Scientist: The site centres on a helix-borne methionine in the target, a RusA family crossover junction endodeoxyribonuclease from Nitrospirota.

The target sequence is: MSAQELFLTLPIPPSINHQYATVNGRRILSSKGRHYKTTVAQLIMSTLTSSSLRSVLLENLHTHTLTLSVWFYFTSALRRDIDGGLKIAQDAICNAMEINDNRITTLHLYKAIDKDSPRMECALSIVQSSPLSRQKRKTAQRQSSQPSHFPFHRTRQ

The starting minibinder, 75 residues long, is: NIEADKAFLKLFARMLKKAEGDKEKILFLLEEKKKVKFSVKDLKKYLKKEIKKPSKEVSKILRKFFKKVKKEQKQ

Computed backbone of the complex, before any changes:
Amino acid sequence: MSAQELFLTLPIPPSINHQYATVNGRRILSSKGRHYKTTVAQLIMSTLTSSSLRSVLLENLHTHTLTLSVWFYFTSALRRDIDGGLKIAQDAICNAMEINDNRITTLHLYKAIDKDSPRMECALSIVQSSPLSRQKRKTAQRQSSQPSHFPFHRTRQ
Amino acid sequence: NIEADKAFLKLFARMLKKAEGDKEKILFLLEEKKKVKFSVKDLKKYLKKEIKKPSKEVSKILRKFFKKVKKEQKQ
Repeated sequence: MSAQELFLTLPIPPSINHQYATVNGRRILSSKGRHYKTTVAQLIMSTLTSSSLRSVLLENLHTHTLTLSVWFYFTSALRRDIDGGLKIAQDAICNAMEINDNRITTLHLYKAIDKDSPRMECALSIVQSSPLSRQKRKTAQRQSSQPSHFPFHRTRQ
Repeated sequence: NIEADKAFLKLFARMLKKAEGDKEKILFLLEEKKKVKFSVKDLKKYLKKEIKKPSKEVSKILRKFFKKVKKEQKQ
């Protein structure tokens, strides 16, 4: 766990057809959708509780522009739209973290096959933005921007 | 340090407010929070701000939680 990135391993979200239901002519979150969001909130709480960096990470995630990276790991190469579960997962993460999703300015989306462990890996990380006075320290920011090479960024075969 | 954990306490209070009506989620969140030391006074303040009129069930759960936590956090 770093002070600049929240990493989560989540279950694959329910399909679009099962995320919402129509009640009184309105689309509302289904019971499967509500369960998924509860599961995400619980996983976030457990992750933060187990980290000594949680308060610094939370402060960073609430004060910076954000990147969300998502790896879907499916059991097979079936044709699936990888963005079909993205919205509910992003909503669940942002709701639990109390983050407006408009602060996520970059999204990276990947698909891979893992027959033994279907899952969705998510990394919510800061984008180091510099105010004018911080522009004078581009060298330090350049070194810290190497997070795109995070050792726990997993590309599964 | 307790002051360094302020952001986590605020987030936790918001999560509890959102769980108001789901007893199992409230109990899960409270069990997770017990794993780390925190300012009881500060958490009560944030919870009072977020949950202004808790139900009788929620109030009972929170009272039991804080009683147990105060006992466990004594020097």

Colleague: That methionine is Met45, and the binder's first two helices lie against it. Residues we mention up to position 36 are the binder's, and higher numbers are the target's. All structures and binding effects here are computed predictions, not experimental findings.

Scientist: Phe8 rests against Met45, Leu48, Thr49, Arg54 and Leu58, Glu32 against Met45 and Ser46, and Val36 against Thr49 and Arg54. What happens with Phe8 to Tyr, Glu32 to Lys and Val36 to Glu?

Colleague: Predicted binding is greatly reduced, and no reliable arrangement emerges. An added hydroxyl and altered charges could each disturb this partly greasy surface.

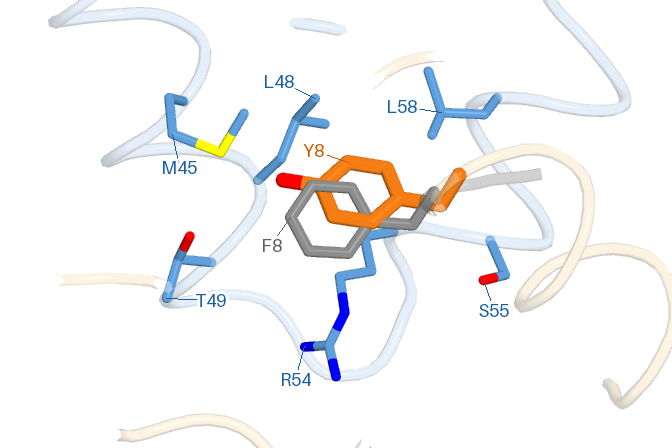
Phe8 to Tyr, overlaid on the earlier pose near Met45, Leu48 and Leu58, with the old side chain gray, the new one orange and target residues blue. In every panel, a dashed line is a polar contact in that particular model; the text counts only contacts that most of the models share.

Scientist: Suppose Phe8 to Tyr and Val36 to Glu come with Phe12 to Thr, where the ring touches Met45.

Colleague: The modelled interaction gets much weaker, again without a dependable placement. Threonine offers less nonpolar cover for Met45, but the shared replacements could equally be responsible.

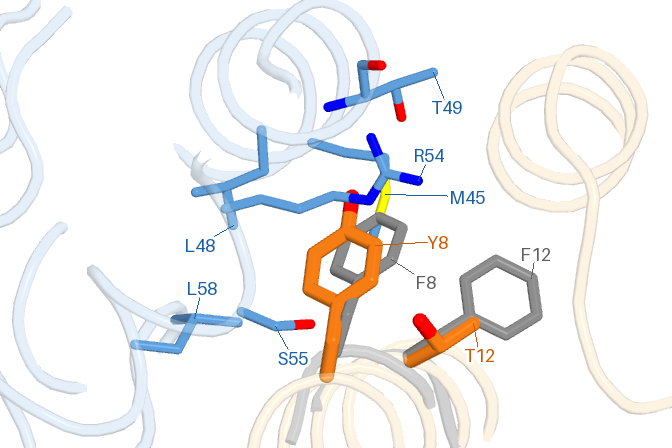
Phe8 to Tyr and Phe12 to Thr, overlaid on the earlier pose near Met45, Leu48 and Leu58.

Scientist: Arg14 lies against Glu98 and forms a salt bridge with it. What about Arg14 to Lys?

Colleague: Predicted affinity increases, and this candidate becomes the current lead. Lys14 still touches Glu98 but lacks the salt bridge, so the contacts don't explain the gain.

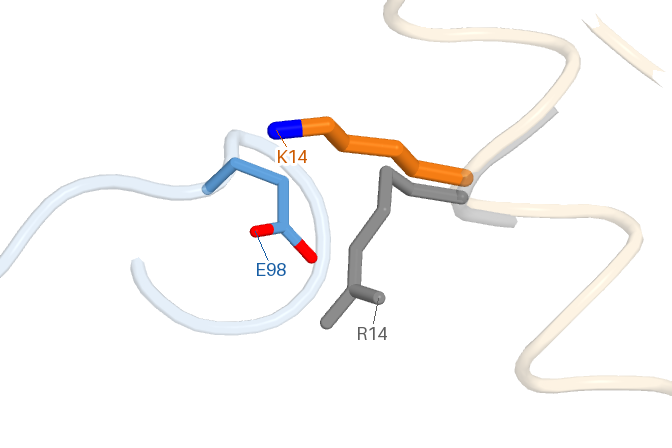
Arg14 to Lys, beside Glu98.

Scientist: And Phe12 to Leu alone, at that first-helix contact with Met45?

Colleague: It is predicted to weaken binding sharply. Leu12 still meets Met45, but Met15 gains Ala41 and loses Ala96, Glu32 loses a hydrogen bond to Thr49, and Lys33 nears the similarly charged Arg54. In this background, the smaller side chain may unsettle its neighbours.

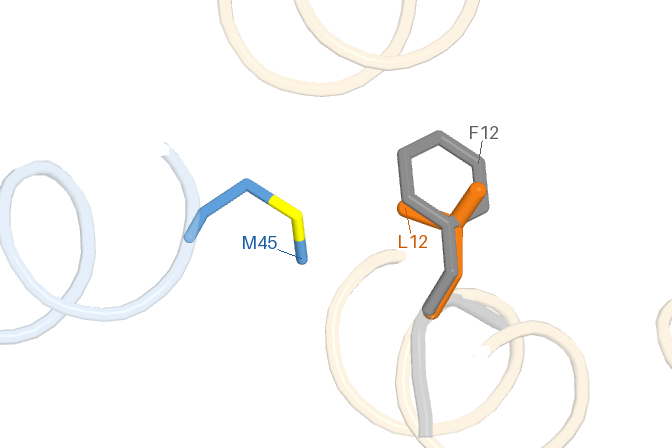
Phe12 to Leu, beside Met45.

Scientist: Ala7 sits against Ser55 and Leu58. How does Ala7 to Glu fare?

Colleague: Predicted binding is essentially unchanged, so the current lead stays. Glu7 only grazes Leu58. Lys35 reaches Thr49, perhaps offsetting the loss of Glu32's hydrogen bonds to Ser46 and Thr49.

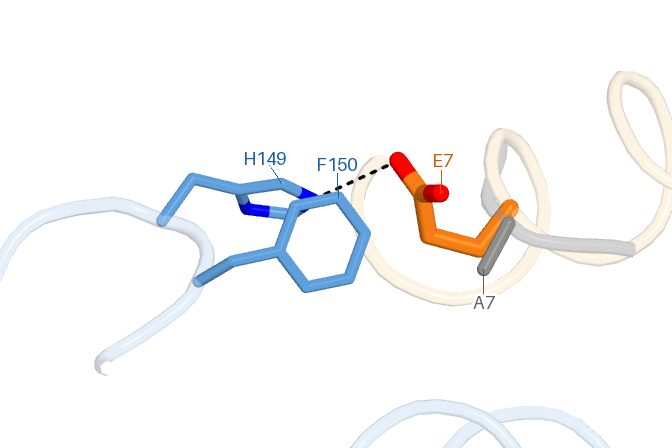
Ala7 to Glu, with the old binder overlaid on the new pose and the target's His149 and Phe150 drawn.

Scientist: Take Phe8 to Glu, Lys14 to His and Val36 to Gln. Those residues touch the patch around Leu48, Glu98, and Thr49 with Arg54, respectively.

Colleague: Predicted affinity is far lower, and the binder's position is uncertain. Losing nonpolar contacts and a positive charge together may be too much, though no single cause is isolated.

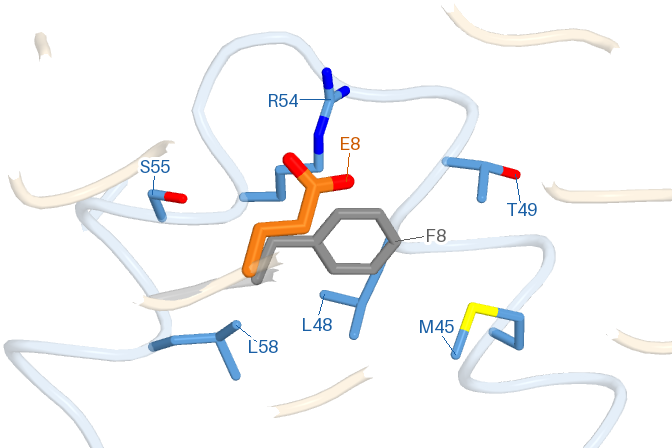
Phe8 to Glu, overlaid on the earlier pose near Met45, Leu48, Arg54 and Leu58.

Scientist: On the second helix, Lys25 touches Thr38, Leu29 touches Met45, and Glu32 hydrogen-bonds to Ser46 and Thr49. What of Lys25 to His, Leu29 to Asp and Glu32 to Ser?

Colleague: Predicted binding is severely reduced, with no trustworthy complex. Aspartate would put a charge against nonpolar Met45, and serine is probably too short to reach Glu32's partners.

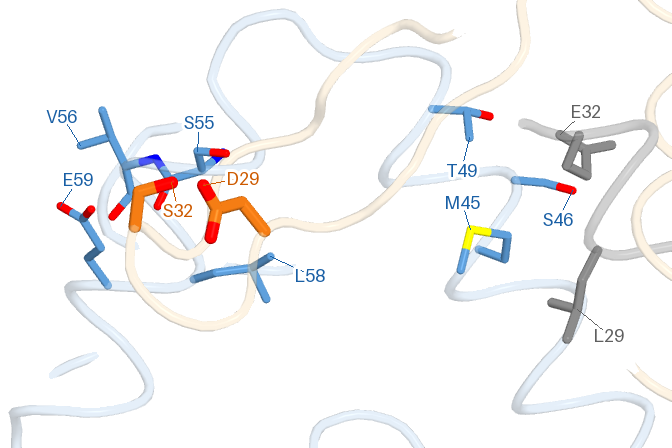
Glu32 to Ser and Leu29 to Asp, overlaid on the earlier pose near Met45, Ser46 and Thr49.

Scientist: Now combine Ala7 to Ile, Phe12 to Leu and Lys25 to His, at the contacts with Ser55 and Leu58, Met45, and Thr38.

Colleague: The modelled interaction gets stronger, and all three carry forward as the current lead. The binder shifts: Ile7 lies against Leu58, Leu12 keeps Met45, and His25 keeps Thr38 while adding a hydrogen bond to Gln42. Lys33 reaches Met45, and Ala4 loses its backbone hydrogen bond to Ser55. Leu12 alone was unfavourable, so its companions or the shift presumably accommodate it.

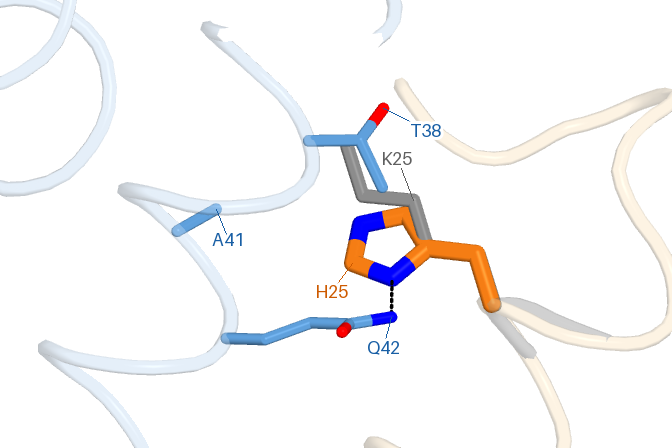
Lys25 to His near Thr38, Ala41 and Gln42, with the old binder overlaid on the new pose.

Scientist: What about Ile2 to Val, Ala4 to Gly and Glu20 to Gln? Ala4 brushes Ser55, and the others have no lasting target contact.

Colleague: Predicted affinity is higher, making this the current lead. Gly4 skims Ser55, Leu58 and Glu59, while Val2 and Gln20 stay clear of the target. Such faint contacts don't account for the result.

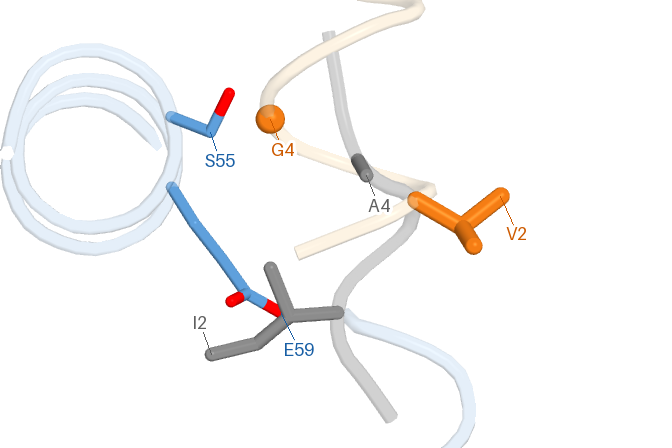
Ala4 to Gly and Ile2 to Val near Ser55 and Glu59, with the old binder overlaid on the new pose.

Scientist: Lys14 still touches Glu98. What does going back, Lys14 to Arg, do?

Colleague: Predicted affinity holds about level, and Lys14 stays. The salt bridge returns and Asn1 meets Ser55. That bridge seems to add little, perhaps because water competes for exposed charges.

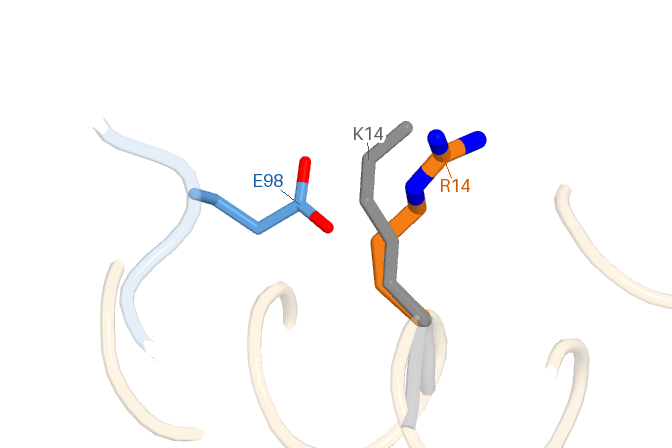
Lys14 to Arg, beside Glu98.

Scientist: Asp5 hydrogen-bonds to Ser55, Ile7 touches Leu58 and His62, and Phe8 covers its patch around Leu48. Consider Asp5 to Met, Ile7 to Leu and Phe8 to Glu.

Colleague: Predicted binding is about unchanged, so the current lead stands. Glu8 makes a salt bridge with Arg54 and a hydrogen bond to Ser55, and still touches Leu58. Leu7 meets Glu59 and His62, Met5 grazes Ser55, and Leu12 and Met15 leave Met45. The new polar bonds may repay the lost packing, although Glu8 fared badly in different company.

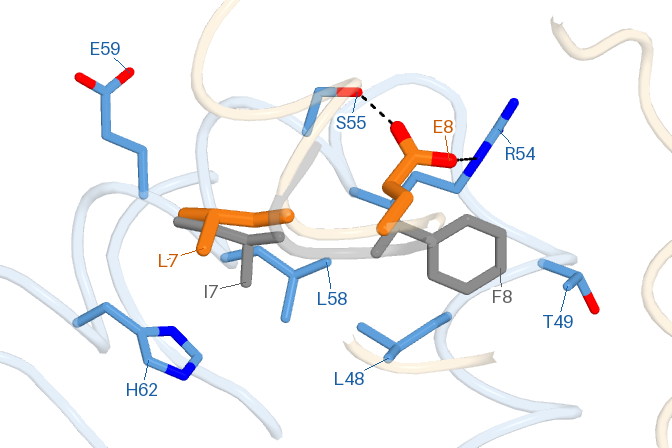
Phe8 to Glu and Ile7 to Leu, near Arg54, Ser55, Leu58, Glu59 and His62.

Scientist: Met15 touches Ala41, Met45 and Ala96, Phe28 touches Gln42, and Val36 touches Thr49 and Arg54. How about Met15 to Val, Phe28 to His and Val36 to Asn?

Colleague: That candidate is predicted to weaken binding greatly. The binder moves, Val15 retains only Met45, and His28 and Asn36 lose steady contact. Lys18 gives up its hydrogen bonds to Asn95, though Lys14 gains one. The smaller or more polar side chains probably cannot span the same surface.

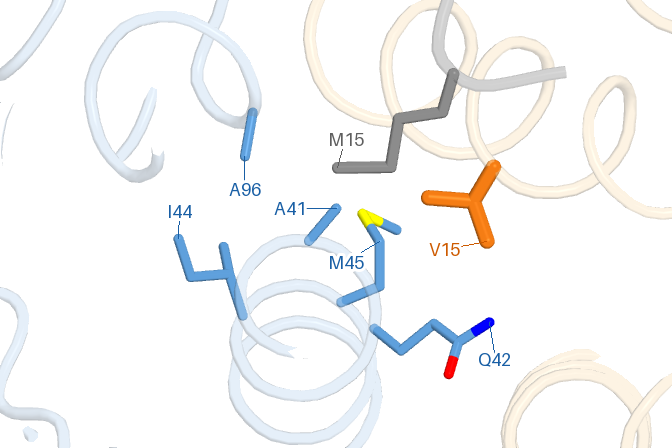
Met15 to Val, near Ala41, Met45 and Ala96.

Scientist: Leu12 touches Met45, His25 bonds to Gln42, and Glu32 bonds to Ser46 and Thr49. What follows from Leu12 to Met, His25 to Leu and Glu32 to Tyr?

Colleague: Predicted affinity decreases steeply. Met12 scarcely reaches Met45, and Leu25 touches Gln42 but cannot hydrogen-bond to it. Tyr32 lies along Met45, Ser46 and Thr49, bonding to the Ser46 backbone. Lys18 loses its salt bridge to Glu98 as Lys14 gains one. The added bulk apparently fails to repay the losses.

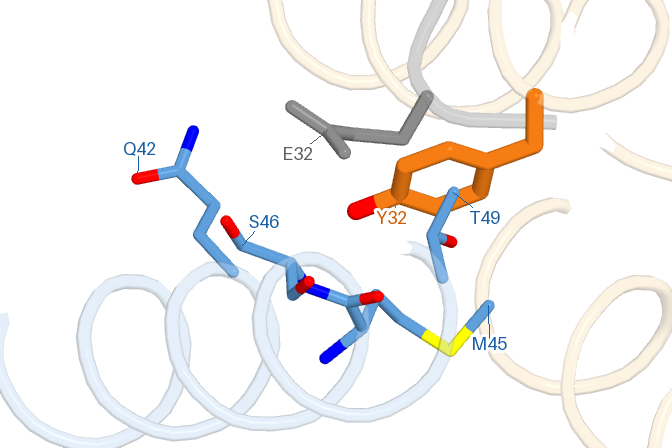
Glu32 to Tyr, near Met45, Ser46 and Thr49.

Scientist: Gly4 skims Ser55, Leu58 and Glu59, Asp5 bonds to Ser55, and Lys18 holds Asn95 and Glu98. What about Gly4 to Tyr, Asp5 to Gln and Lys18 to Gln?

Colleague: The modelled interaction gets far weaker, leaving no credible placement. Tyrosine may crowd a close approach, and glutamine cannot reproduce Lys18's salt bridge.

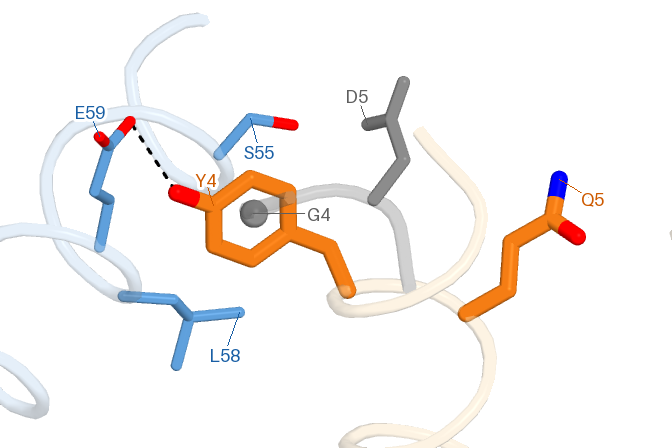
Gly4 to Tyr and Asp5 to Gln, near Ser55, Leu58 and Glu59.

Scientist: Leu11 rests on Leu58, Met97 and Glu98, near the contacts of Gly4 and Phe8. Suppose Gly4 to Ser, Phe8 to Trp and Leu11 to Ser.

Colleague: Predicted affinity is much lower, and the arrangement is unresolved. Tryptophan may be too large for the patch, while Ser11 would strip nonpolar cover from Leu58 and Met97.

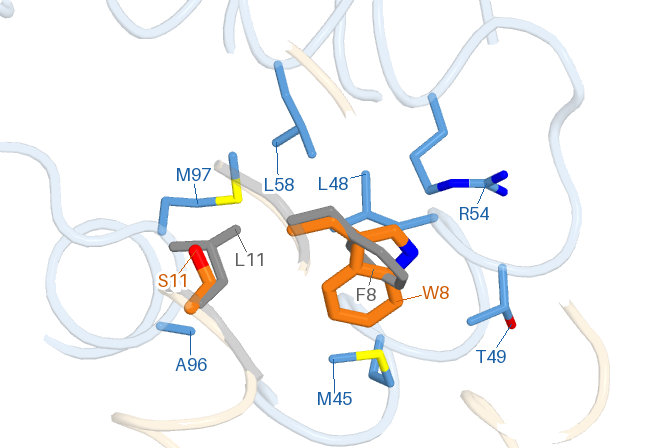
Phe8 to Trp and Leu11 to Ser, overlaid on the earlier pose near Leu48, Leu58 and Met97.

Scientist: And Asn1 to Tyr, Leu11 to Phe and Val36 to Thr? Asn1 brushes Ser55, Val56 and Glu59, Leu11 has those same partners, and Val36 meets Thr49 and Arg54.

Colleague: Predicted binding is reduced. Phe11 reaches Leu48, Leu58, Ala96 and Met97, but Tyr1 loses contact and Thr36 only brushes its partners. Ile7 leaves His62 and Met15 leaves Ala96, so the ring may gain ground at its neighbours' expense.

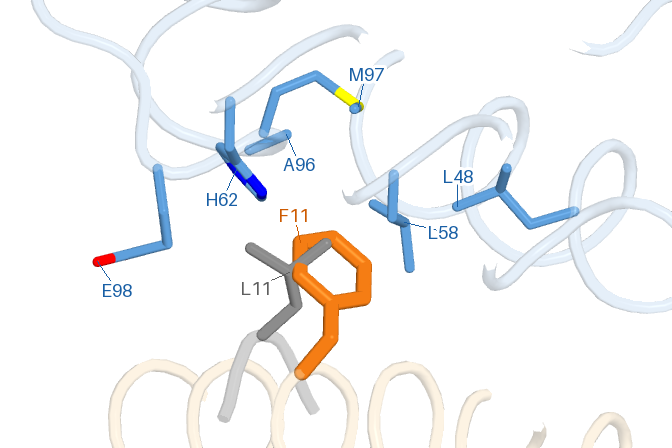
Leu11 to Phe, near Leu48, Leu58, Ala96 and Met97.

Scientist: Leu12 touches Met45, His25 touches Thr38 and Gln42, and Phe28 touches Gln42. What about Leu12 to Phe, His25 to Leu and Phe28 to Glu?

Colleague: Predicted affinity decreases by a wide margin. Phe12 keeps Met45, but Leu25 loses Thr38 and the bond to Gln42, and Glu28 makes no lasting contact. Met15 leaves Ala96, and Lys18 loses its bond to the Asn95 backbone. A looser hold around Gln42 is a plausible cause.

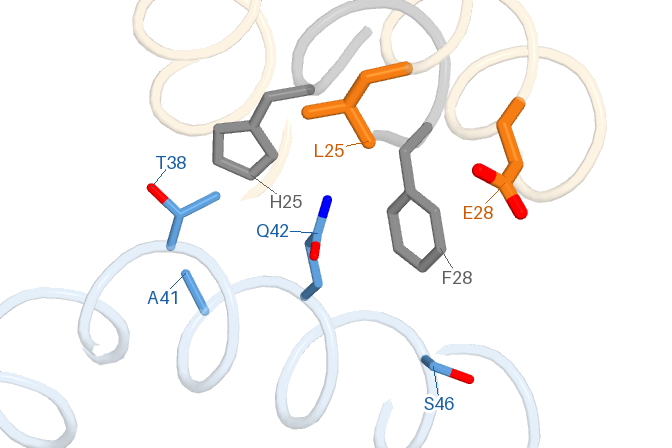
His25 to Leu and Phe28 to Glu, near Thr38 and Gln42.

Scientist: Take Leu11 to Val, His25 to Thr and Glu32 to Asn, at the contacts with Leu58, Met97 and Glu98, with Thr38 and Gln42, and with Met45, Ser46 and Thr49.

Colleague: Predicted binding is roughly unchanged, and the current lead remains. Val11 keeps Met97 and Glu98, while Thr25 touches Thr38 and preserves the hydrogen bond to Gln42. Asn32 and Val36 disengage, as Met15 gains Ile44 and Asn1 settles against Ser55 and Glu59. Glu32's bonds therefore look dispensable here.

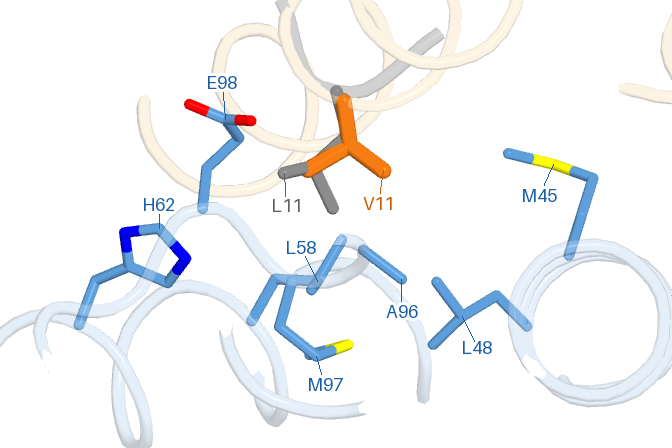
Leu11 to Val, near Leu58, Met97 and Glu98.

Scientist: Which design comes out best overall?

Colleague: The current lead, carrying Val2, Gly4, Ile7, Leu12, Lys14, Gln20 and His25. Its predicted binding is greatly improved over the start, and its interface is modelled with confidence.

Its sequence is: NVEGDKIFLKLLAKMLKKAQGDKEHILFLLEEKKKVKFSVKDLKKYLKKEIKKPSKEVSKILRKFFKKVKKEQKQ

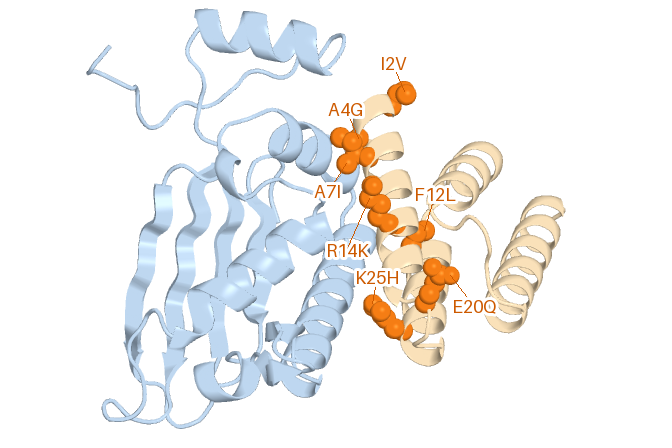
The whole final complex, with the target pale blue, the binder pale orange and side chains that differ from the start as orange spheres.

Scientist: So what does this target want from a binder?

Colleague: The predictions favour nonpolar cover over Met45, Leu48, Leu58 and Met97, supplied by Phe8, Leu11, Leu12, Met15 and Leu29, with Ile7 alongside. Position 15 seems to need length, since predicted affinity is lower wherever it loses Ala96. Position 8 can trade its ring for a glutamate paired with Arg54, but only in one combination seen.

Around that core, they favour a hydrogen-bonding side chain at position 25 and Phe28, both facing Gln42, plus Lys18 against Asn95 and Glu98. Position 14 suits lysine, or arginine in the later background, and position 4 appears best kept small. Glu32 and Val36 contribute contacts that can sometimes be spared.

They disfavour candidates with larger aromatics at positions 4, 8 or 11, aspartate at 29, or leucine at 25. Those replacements all come in groups, so each warning is tentative, and Leu12 shows how much a side chain's predicted effect can depend on the rest of the binder.